# Side-chain requirements for a minibinder against a phage Gp13 family protein

The site on this Gp13 family protein from *Phascolarctobacterium succinatutens* poses a mixed chemical problem. The target's hydrophobic Pro92, Ile93, Leu96, Trp127 and Trp130 lie among its basic Lys94, Arg97, Lys100, Arg123 and Lys129. A binder has to cover the nonpolar surface while leaving the charged groups with water or a suitable partner. All structures and binding outcomes here are computed predictions, and none has been measured experimentally.

Target sequence: MDWKLPKEDKTILKVSKLNIAQLCDFRENMREEDRLEWYYASGTSFGLTEVQELFNALCLYDDETHRVYAIGGLEDSSLIWVVCTKEVDVHPIKFLRFCKPFLKQWMTTRSAVYNYVWLKNERHVQWLKWLGAEFSDYKYINGEPFQKFTLYKVKE

Starting binder sequence: SLTDAEYRAKGEAIIAILENALENGTDPEAQVSNDSALLIGLSEYPDLGDRIEELFDEVAEQQ

This is the structural model for those sequences.
Amino acid sequence: MDWKLPKEDKTILKVSKLNIAQLCDFRENMREEDRLEWYYASGTSFGLTEVQELFNALCLYDDETHRVYAIGGLEDSSLIWVVCTKEVDVHPIKFLRFCKPFLKQWMTTRSAVYNYVWLKNERHVQWLKWLGAEFSDYKYINGEPFQKFTLYKVKE
Amino acid sequence: SLTDAEYRAKGEAIIAILENALENGTDPEAQVSNDSALLIGLSEYPDLGDRIEELFDEVAEQQ
């Protein structure tokens, strides 16, 4: 298979360590379903205090417009978390084209990552299925239906 | 909720948008904005999803 990378002048989504300007943009554009998922999962609203606790969070952004698409990271090397802005709905081709190559690269250092997804966050659930997640254990958190997802390293 | 035929029609519409971008230089992002059928088409219909992923790469290389 002839593996071909996008030309750098055509690849405008980048990943960096999350900074304050990016956090401000994220908070103005956060997807409502992701905000609610965070609230139900944690019992607190996503906010500035959460940013100070997420020092190693990564940010996916457009290098030309500086618009944030997503922030996320890993806790304890295996608990993956991701929250998105409305940009993922407005520019779905740009977002989705980035996701699988990034996940593959990220999974080179680990065998699996997991978390729980709010089942009412339907686009997030479909996105995880598209990424190849396996779903298991149902769980109610703060009265809302969540389900465990696991993303495994691709193996033979 | 959408039927199987309606989901497939959305996936085929996305393919048509991407093929038009390759052929005529149209902007595919402008035509698929705010449409979750892309995600559904990719995850629920592998024959459509595989074609859409191929088109993602071809469109990006042209642009």
């Amino acid at each position: 298979m002839d593996w071909k990378l996008p030309k750098e002048d055509k690849t405008i989504l980048k990943v960096s360590k999350l900074n304050i300007a990016q956090l401000c943009d994220f908070r103005e554009n956060m997807r409502e379903e992701d905000r609610l998922e965070w609230y139900y999962a944690s019992g607190t609203s996503f906010g500035l205090t959460e940013v100070q606790e997420l020092f190693n969070a990564l940010c996916l952004y457009d290098d030309e417009t500086h618009r944030v698409y997503a922030i996320g990271g890993l806790e304890d090397s295996s608990l993956i978390w991701v929250v998105c802005t409305k940009e993922v709905d407005v520019h779905p081709i740009k977002f989705l084209r980035f996701c699988k190559p990034f996940l593959k690269q990220w999974m080179t250092t680990r065998s699996a990552v997991y978390n729980y997804v709010w089942l009412k966050n339907e686009r997030h659930v479909q996105w995880l299925k598209w990424l190849g997640a396996e779903f298991s254990d149902y769980k109610y958190i703060n009265g809302e239906p969540f389900q465990k997802f696991t993303l495994y390293k691709v193996k033979e | 909720s959408l039927t199987d035929a309606e989901y497939r029609a959305k996936g085929e519409a996305i393919i048509a948008i991407l093929e038009n971008a390759l052929e005529n230089g149209t902007d595919p992002e402008a035509q698929v904005s705010n449409d979750s059928a892309l995600l559904i088409g990719l995850s629920e219909y592998p024959d459509l999803g595989d074609r859409i992923e191929e088109l993602f790469d071809e469109v990006a290389e042209q642009q």

The 63-residue binder meets the site with its second and third helices and the loop leading into helix 2. Each mutant is made from, and compared with, the working design, meaning the best design up to that point. All substitutions are in the binder.

## The loop and helix 2

The first mutant is Asn34Lys + Leu42Glu. Asn34, in the loop, grazes target Asp89, Val90 and Arg123, while Leu42 in helix 2 rests against target Trp130. Predicted binding is greatly reduced, and no reliable complex emerges. Placing a carboxylate against the indole ring is a plausible cost, although the two substitutions cannot be separated.

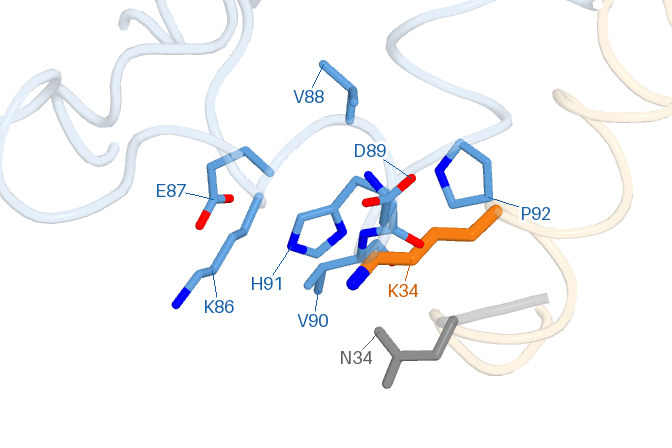
Asn34Lys laid onto the earlier pose near target Asp89 and Val90, with the old side chain in gray, the new one in orange and target residues in blue. Only one of the repeated predictions is pictured each time, with dashes for its possible hydrogen bonds; the text follows the consensus of the predictions, so the two can differ.

Ser33Gly removes a loop side chain that has no consistent contact with the target. Computed binding goes up sharply, and this mutant becomes the working design. Gly33 only brushes target Asp89 and Pro92, and binder Glu53 loses its packing against target Lys100 while keeping the salt bridge. The contacts hardly account for the gain, but the loop may settle more easily without the hydroxyl group.

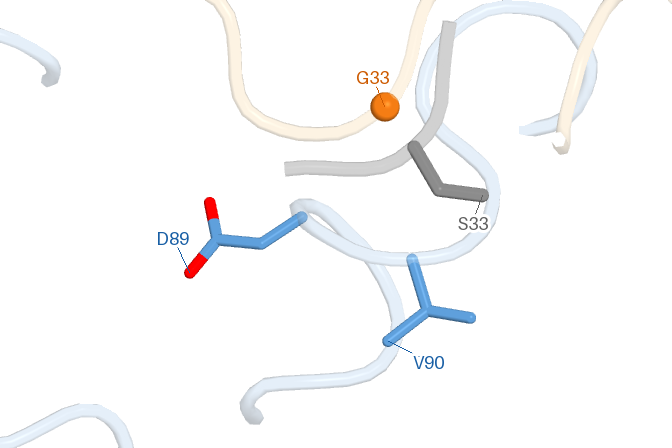
Ser33Gly beside target Asp89 and Val90.

Leu39Gln puts an amide in helix 2, where the leucine contacts target Leu96, Arg123, Gln126 and Trp127. Predicted binding is reduced. Gln39 still reaches target Gln126 and Trp127 but loses Leu96 and Arg123, suggesting that a polar group fills this largely hydrophobic space less well.

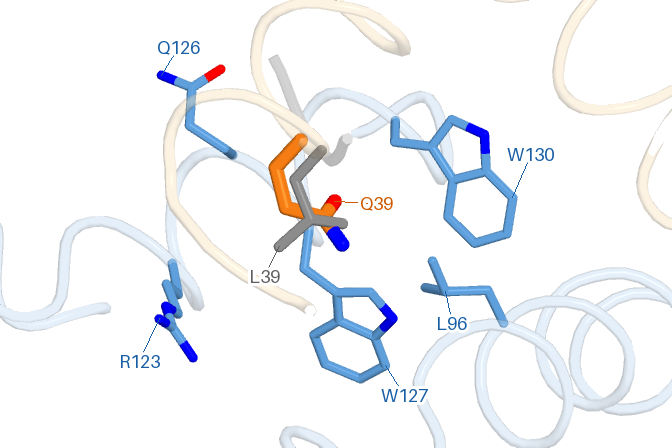
Leu39Gln among target Leu96, Arg123, Gln126, Trp127 and Trp130.

## Helix 3 and the basic residues

Glu53 in helix 3 forms a salt bridge with target Lys100 and both lies against and hydrogen-bonds to target Trp130. With Glu53Tyr, computed binding goes down steeply, and the binder cannot be placed with confidence. Tyrosine has no charge to offer the lysine, and its ring is unlikely to reproduce the carboxylate's hydrogen bond to the indole NH.

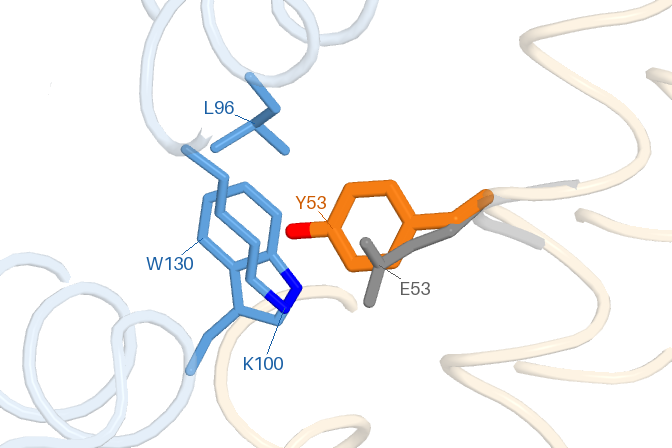
Glu53Tyr laid onto the earlier pose near target Leu96, Lys100 and Trp130.

Glu44Thr + Glu53Val replaces the same glutamate together with one in helix 2 that pairs with target Lys129. The result is a large drop in predicted binding, with no dependable pose. Neither new residue can form a salt bridge, and both are β-branched, which helices tend to disfavor. The separate contribution of Glu44 remains unknown.

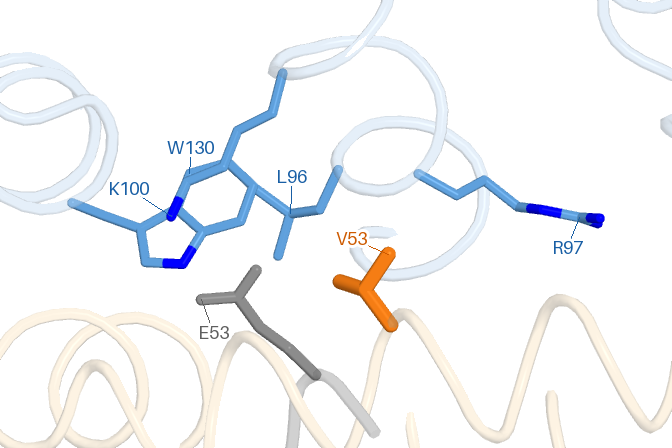
Glu53Val near target Leu96, Arg97, Lys100 and Trp130.

Ala60Leu enlarges a helix 3 residue whose methyl group sits against target Arg97. Predicted binding is strongly reduced, and the docking becomes uncertain. The helix probably passes too close to the arginine to accommodate a leucine.

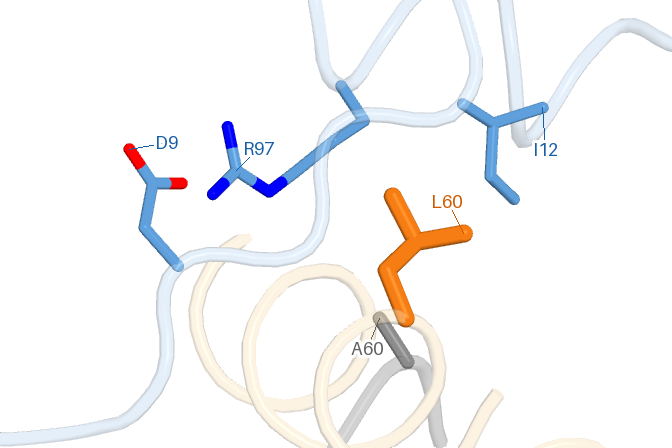
Ala60Leu near target Asp9, Ile12 and Arg97.

## Contacts along target residues 89 to 97

Glu29Asn shortens and neutralizes a loop residue that lies against target His91 and Ile93 and hydrogen-bonds to the backbone of target Ile93 and Lys94. Computed binding falls a long way, leaving no trustworthy pose. The glutamate appears to cap exposed NH groups at the start of a target helix, a role for which asparagine has less reach and no charge.

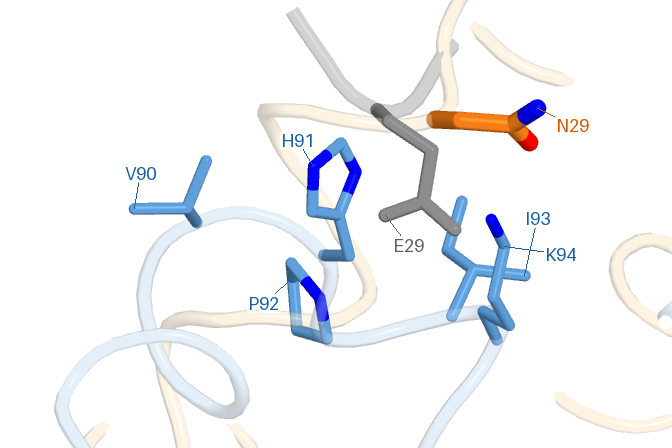
Glu29Asn laid onto the earlier pose beside target His91, Ile93 and Lys94.

In Glu53Phe + Phe56Leu, the partner of target Lys100 and Trp130 changes along with a helix 3 ring that covers target Ile93, Leu96 and Arg97. Predicted binding is again much reduced, and no convincing complex forms in the model. Losing the carboxylate could be enough to explain this, as with Glu53Tyr, so the mutant says little about leucine at position 56.

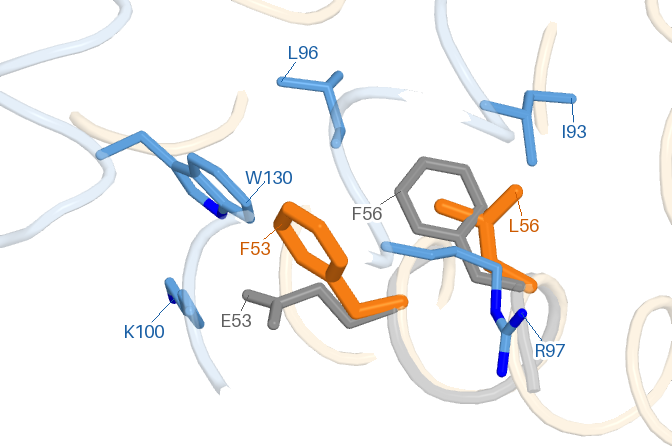
Glu53Phe + Phe56Leu laid onto the earlier pose near target Ile93, Leu96, Arg97, Lys100 and Trp130.

Asn34Arg + Ser36Ile alters the junction of the loop and helix 2, where Asn34 now leans on target Asp89 and Ser36 lightly contacts target Arg123. Computed binding goes down markedly, and the binder's position is unresolved. Arginine could in principle pair with the aspartate, but either larger side chain might crowd the junction or disturb the start of the helix.

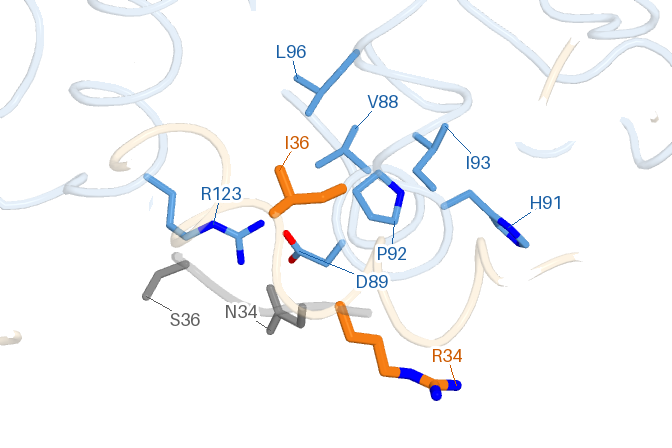
Asn34Arg + Ser36Ile laid onto the earlier pose near target Asp89, Pro92 and Arg123.

Glu29Gln + Asn34Ile changes the loop residues that meet the backbone of target Ile93 and Lys94 and the side of target Asp89. A large loss of predicted binding follows, without a reliable pose. Glutamine keeps the length of glutamate, so the result is consistent with a need for charge at position 29, though Ile34 may be responsible instead.

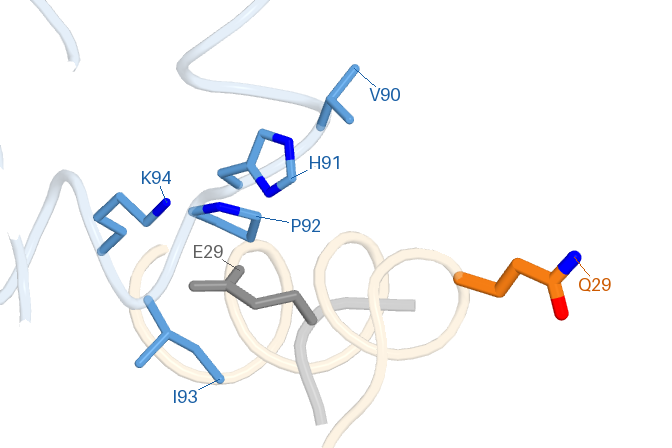
Glu29Gln laid onto the earlier pose beside target His91, Pro92, Ile93 and Lys94.

## Helix 2 and its approach to the target

Gly41Ala adds a methyl group within helix 2, at a position with no regular target contact. Predicted binding is greatly improved, and the substitution joins Gly33 in the working design. Ala41 makes no regular contact either, so the benefit is probably indirect. Alanine favors helical structure much more than glycine does and may steady the neighboring side chains that face the target.

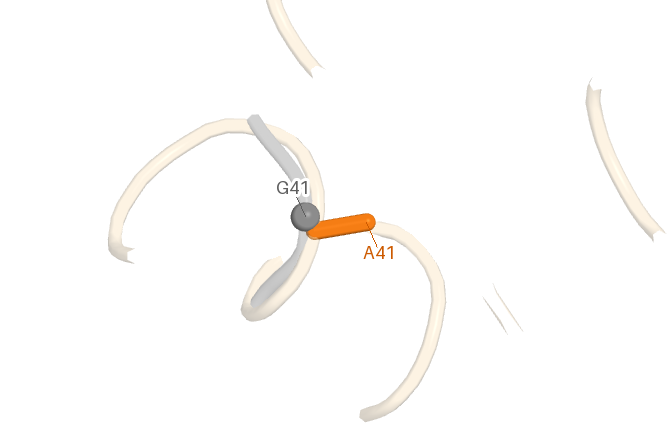
Gly41Ala, with no target residue close enough to be drawn.

Ala37Asp + Leu38Val changes adjacent helix 2 residues, of which Ala37 makes no lasting contact and Leu38 covers target Pro92 and Leu96. Computed binding goes down substantially. The pose shifts, Val38 loses the leucine's contacts, and Asp37 only skims target Gln126. Binder Glu29 also loses its hydrogen bond to target Lys94, and binder Asn34 separates from target Asp89 and Arg123. Valine may be too short for the hydrophobic patch, although the aspartate could contribute to the shift.

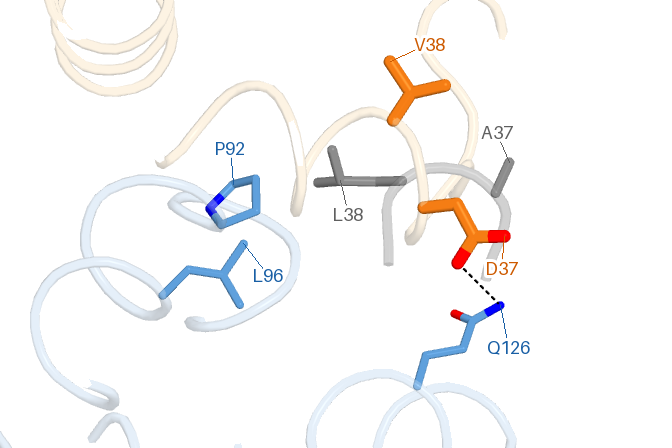
Ala37Asp + Leu38Val near target Pro92, Leu96 and Gln126.

Glu29Leu places a hydrocarbon side chain where the glutamate meets target His91 and Ile93 and bonds to the backbone of Ile93 and Lys94. Predicted binding is far weaker. The binder adopts a different pose, in which Leu29 lies against target Pro92 and the hydrogen bonds are gone. Taken with the asparagine and glutamine mutants, this suggests that the carboxylate helps fix the binder's orientation.

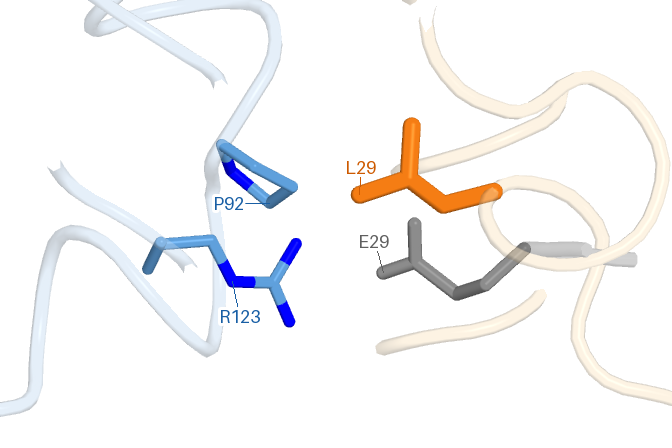
Glu29Leu near target Pro92 and Arg123, with the old binder laid onto the new pose.

Ser43 in helix 2 hydrogen-bonds to target Gln126 and sits against target Lys129 and Trp130. Ser43Met sends computed binding sharply down, and no pose is well supported. Methionine gives up the hydroxyl and is probably too long for the gap between the helices.

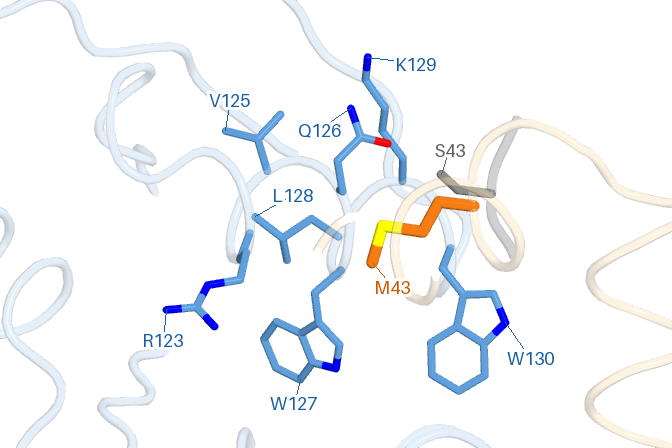
Ser43Met laid onto the earlier pose near target Gln126, Trp127, Lys129 and Trp130.

Gly33Ala + Ile40Phe enlarges a loop residue that just reaches target Pro92 and a helix 2 residue that contacts target Gln126. Predicted binding is improved, and both substitutions are carried forward. Ala33 now meets target Val90, while Phe40 keeps the contact with Gln126. Binder Glu29 gains a contact with target Pro92, and binder Asn34 loses its backbone hydrogen bond to target Arg123. A snugger loop or a broader surface against the glutamine could explain the gain, and neither substitution can be credited alone.

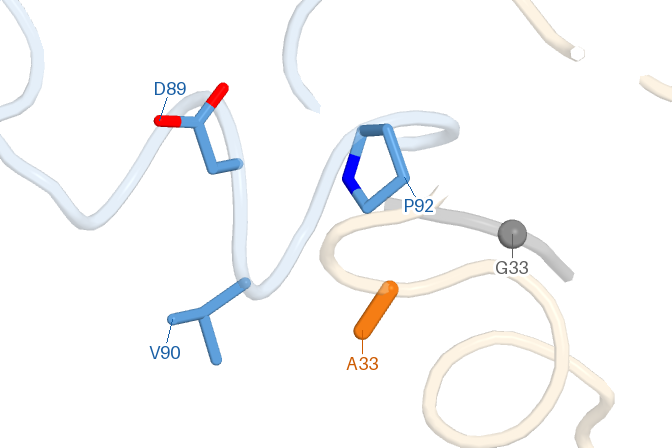
Gly33Ala near target Asp89, Val90 and Pro92, with the old binder laid onto the new pose.

## The hydrophobic patch and its edges

Leu42Phe introduces a ring where the leucine in helix 2 rests on target Trp130. Computed binding goes down by a wide margin. Phe42 touches target Leu96 as well as Trp130, while binder Glu29 loses contact with target Pro92. The added contact evidently does not mean a better fit, and the rigid ring may wedge the surfaces apart.

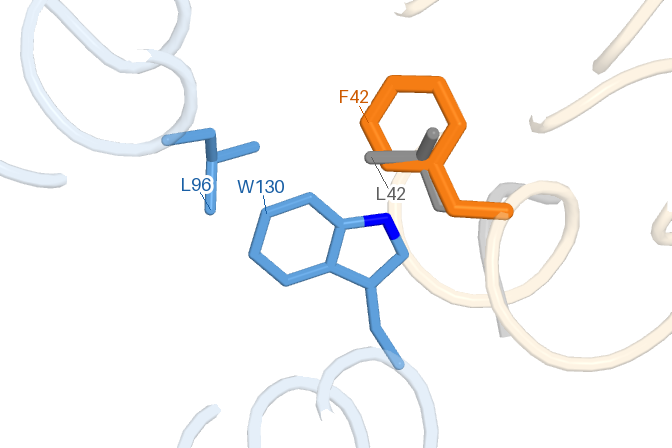
Leu42Phe beside target Leu96 and Trp130.

Phe56Tyr + Asp57Glu makes conservative changes in helix 3, where Phe56 covers target Ile93, Leu96 and Arg97 and Asp57 forms a salt bridge with that arginine. Predicted binding is essentially unchanged, and the working design stays as it is. Tyr56 retains target Ile93 and Arg97 but loses Leu96, while Glu57 keeps the salt bridge and adds packing against Arg97. The pair preserves a ring and an acid, and small gains and losses may cancel. Binder Glu29 parts from target Pro92 here too, so that contact alone is unlikely to decide an outcome.

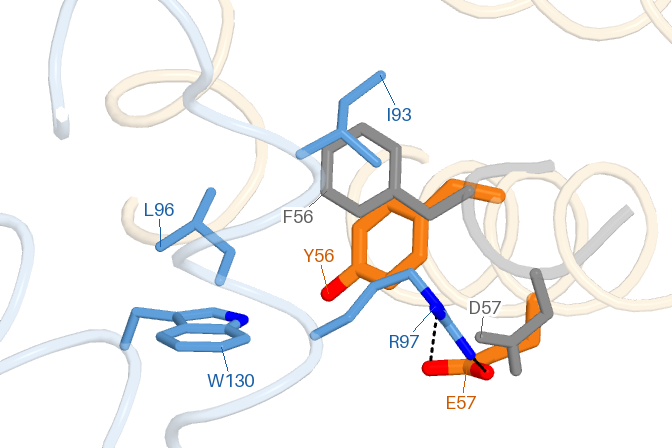
Phe56Tyr + Asp57Glu near target Ile93, Leu96, Arg97 and Trp130.

Ala33Glu puts a long, charged side chain in the loop, where the alanine contacts target Val90. Predicted binding is heavily reduced. Glu33 finds no steady partner, and binder Glu29 again loses target Pro92. Repulsion from nearby target Asp89 is possible, and the series of serine, glycine, alanine and glutamate suggests a preference for a very small residue without a polar side chain.

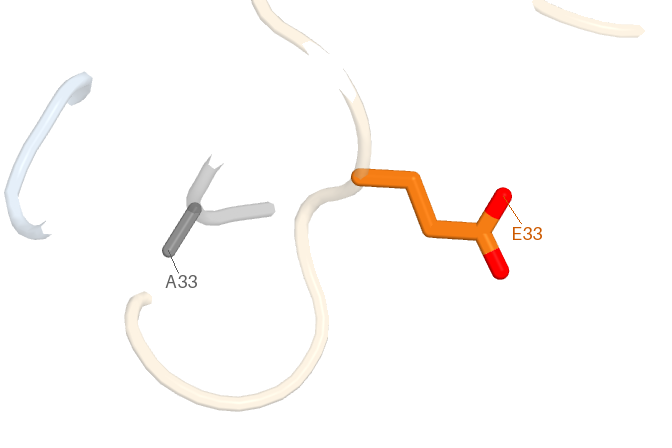
Ala33Glu with the old binder laid onto the new pose and no target residue close enough to be drawn.

Leu39Phe enlarges the helix 2 residue that now lies against target Leu96, Arg123 and Trp127. Computed binding drops steeply. Phe39 keeps the same partners, and only the contact between binder Glu29 and target Pro92 is lost, so the contacts do not explain the size of the effect. Since glutamine also fares worse than leucine, shape probably matters here along with hydrophobicity.

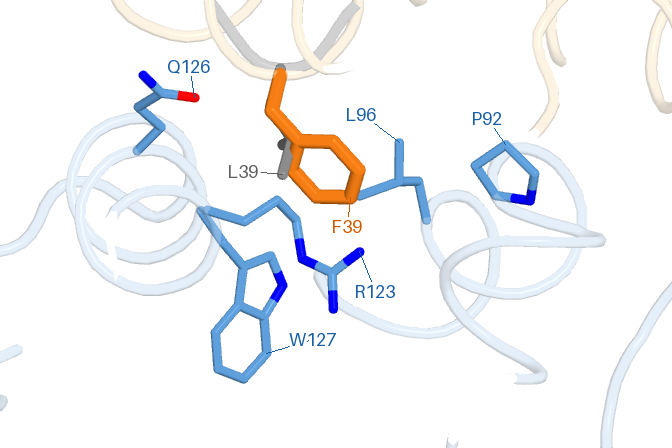
Leu39Phe among target Pro92, Leu96, Arg123, Gln126 and Trp127.

## The complete interface

The best design overall differs from the start by Ser33Ala + Ile40Phe + Gly41Ala. Its predicted binding is greatly improved, and its interface is modelled with confidence.

Final binder sequence: SLTDAEYRAKGEAIIAILENALENGTDPEAQVANDSALLFALSEYPDLGDRIEELFDEVAEQQ

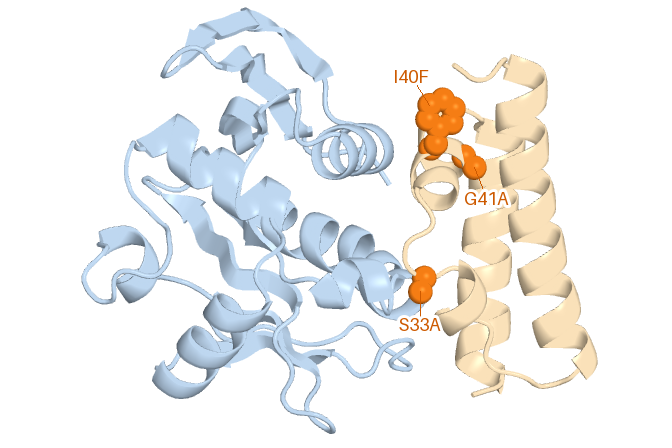
The final complex, with the target in pale blue, the binder in pale orange and the side chains that differ from the start as orange spheres.

The predictions favor a closely fitted hydrophobic center, with binder leucines at 38, 39 and 42 covering target Pro92, Leu96, Trp127 and Trp130, and an aromatic ring at 56 over target Ile93 and Arg97. Around it they favor acids, most clearly Glu29 at the target backbone near Ile93 and Glu53 between target Lys100 and Trp130. Binder Glu44, Asp57 and Glu61 pair with target Lys129, Arg97 and Lys10, respectively, though none is tested alone.

Small residues are preferred at binder positions 33, 43 and 60, as is alanine over glycine at 41, within helix 2. Phe40 suits the surface by target Gln126, at least alongside Ala33. Asn34, which bonds backbone to backbone with target Asp89, is prudent to keep, although it is only ever replaced in double mutants. The changes that the predictions most clearly disfavor are removing the carboxylate at 29 or 53, adding bulk at the small positions, and replacing Leu39 or Leu42 with an aromatic or polar side chain.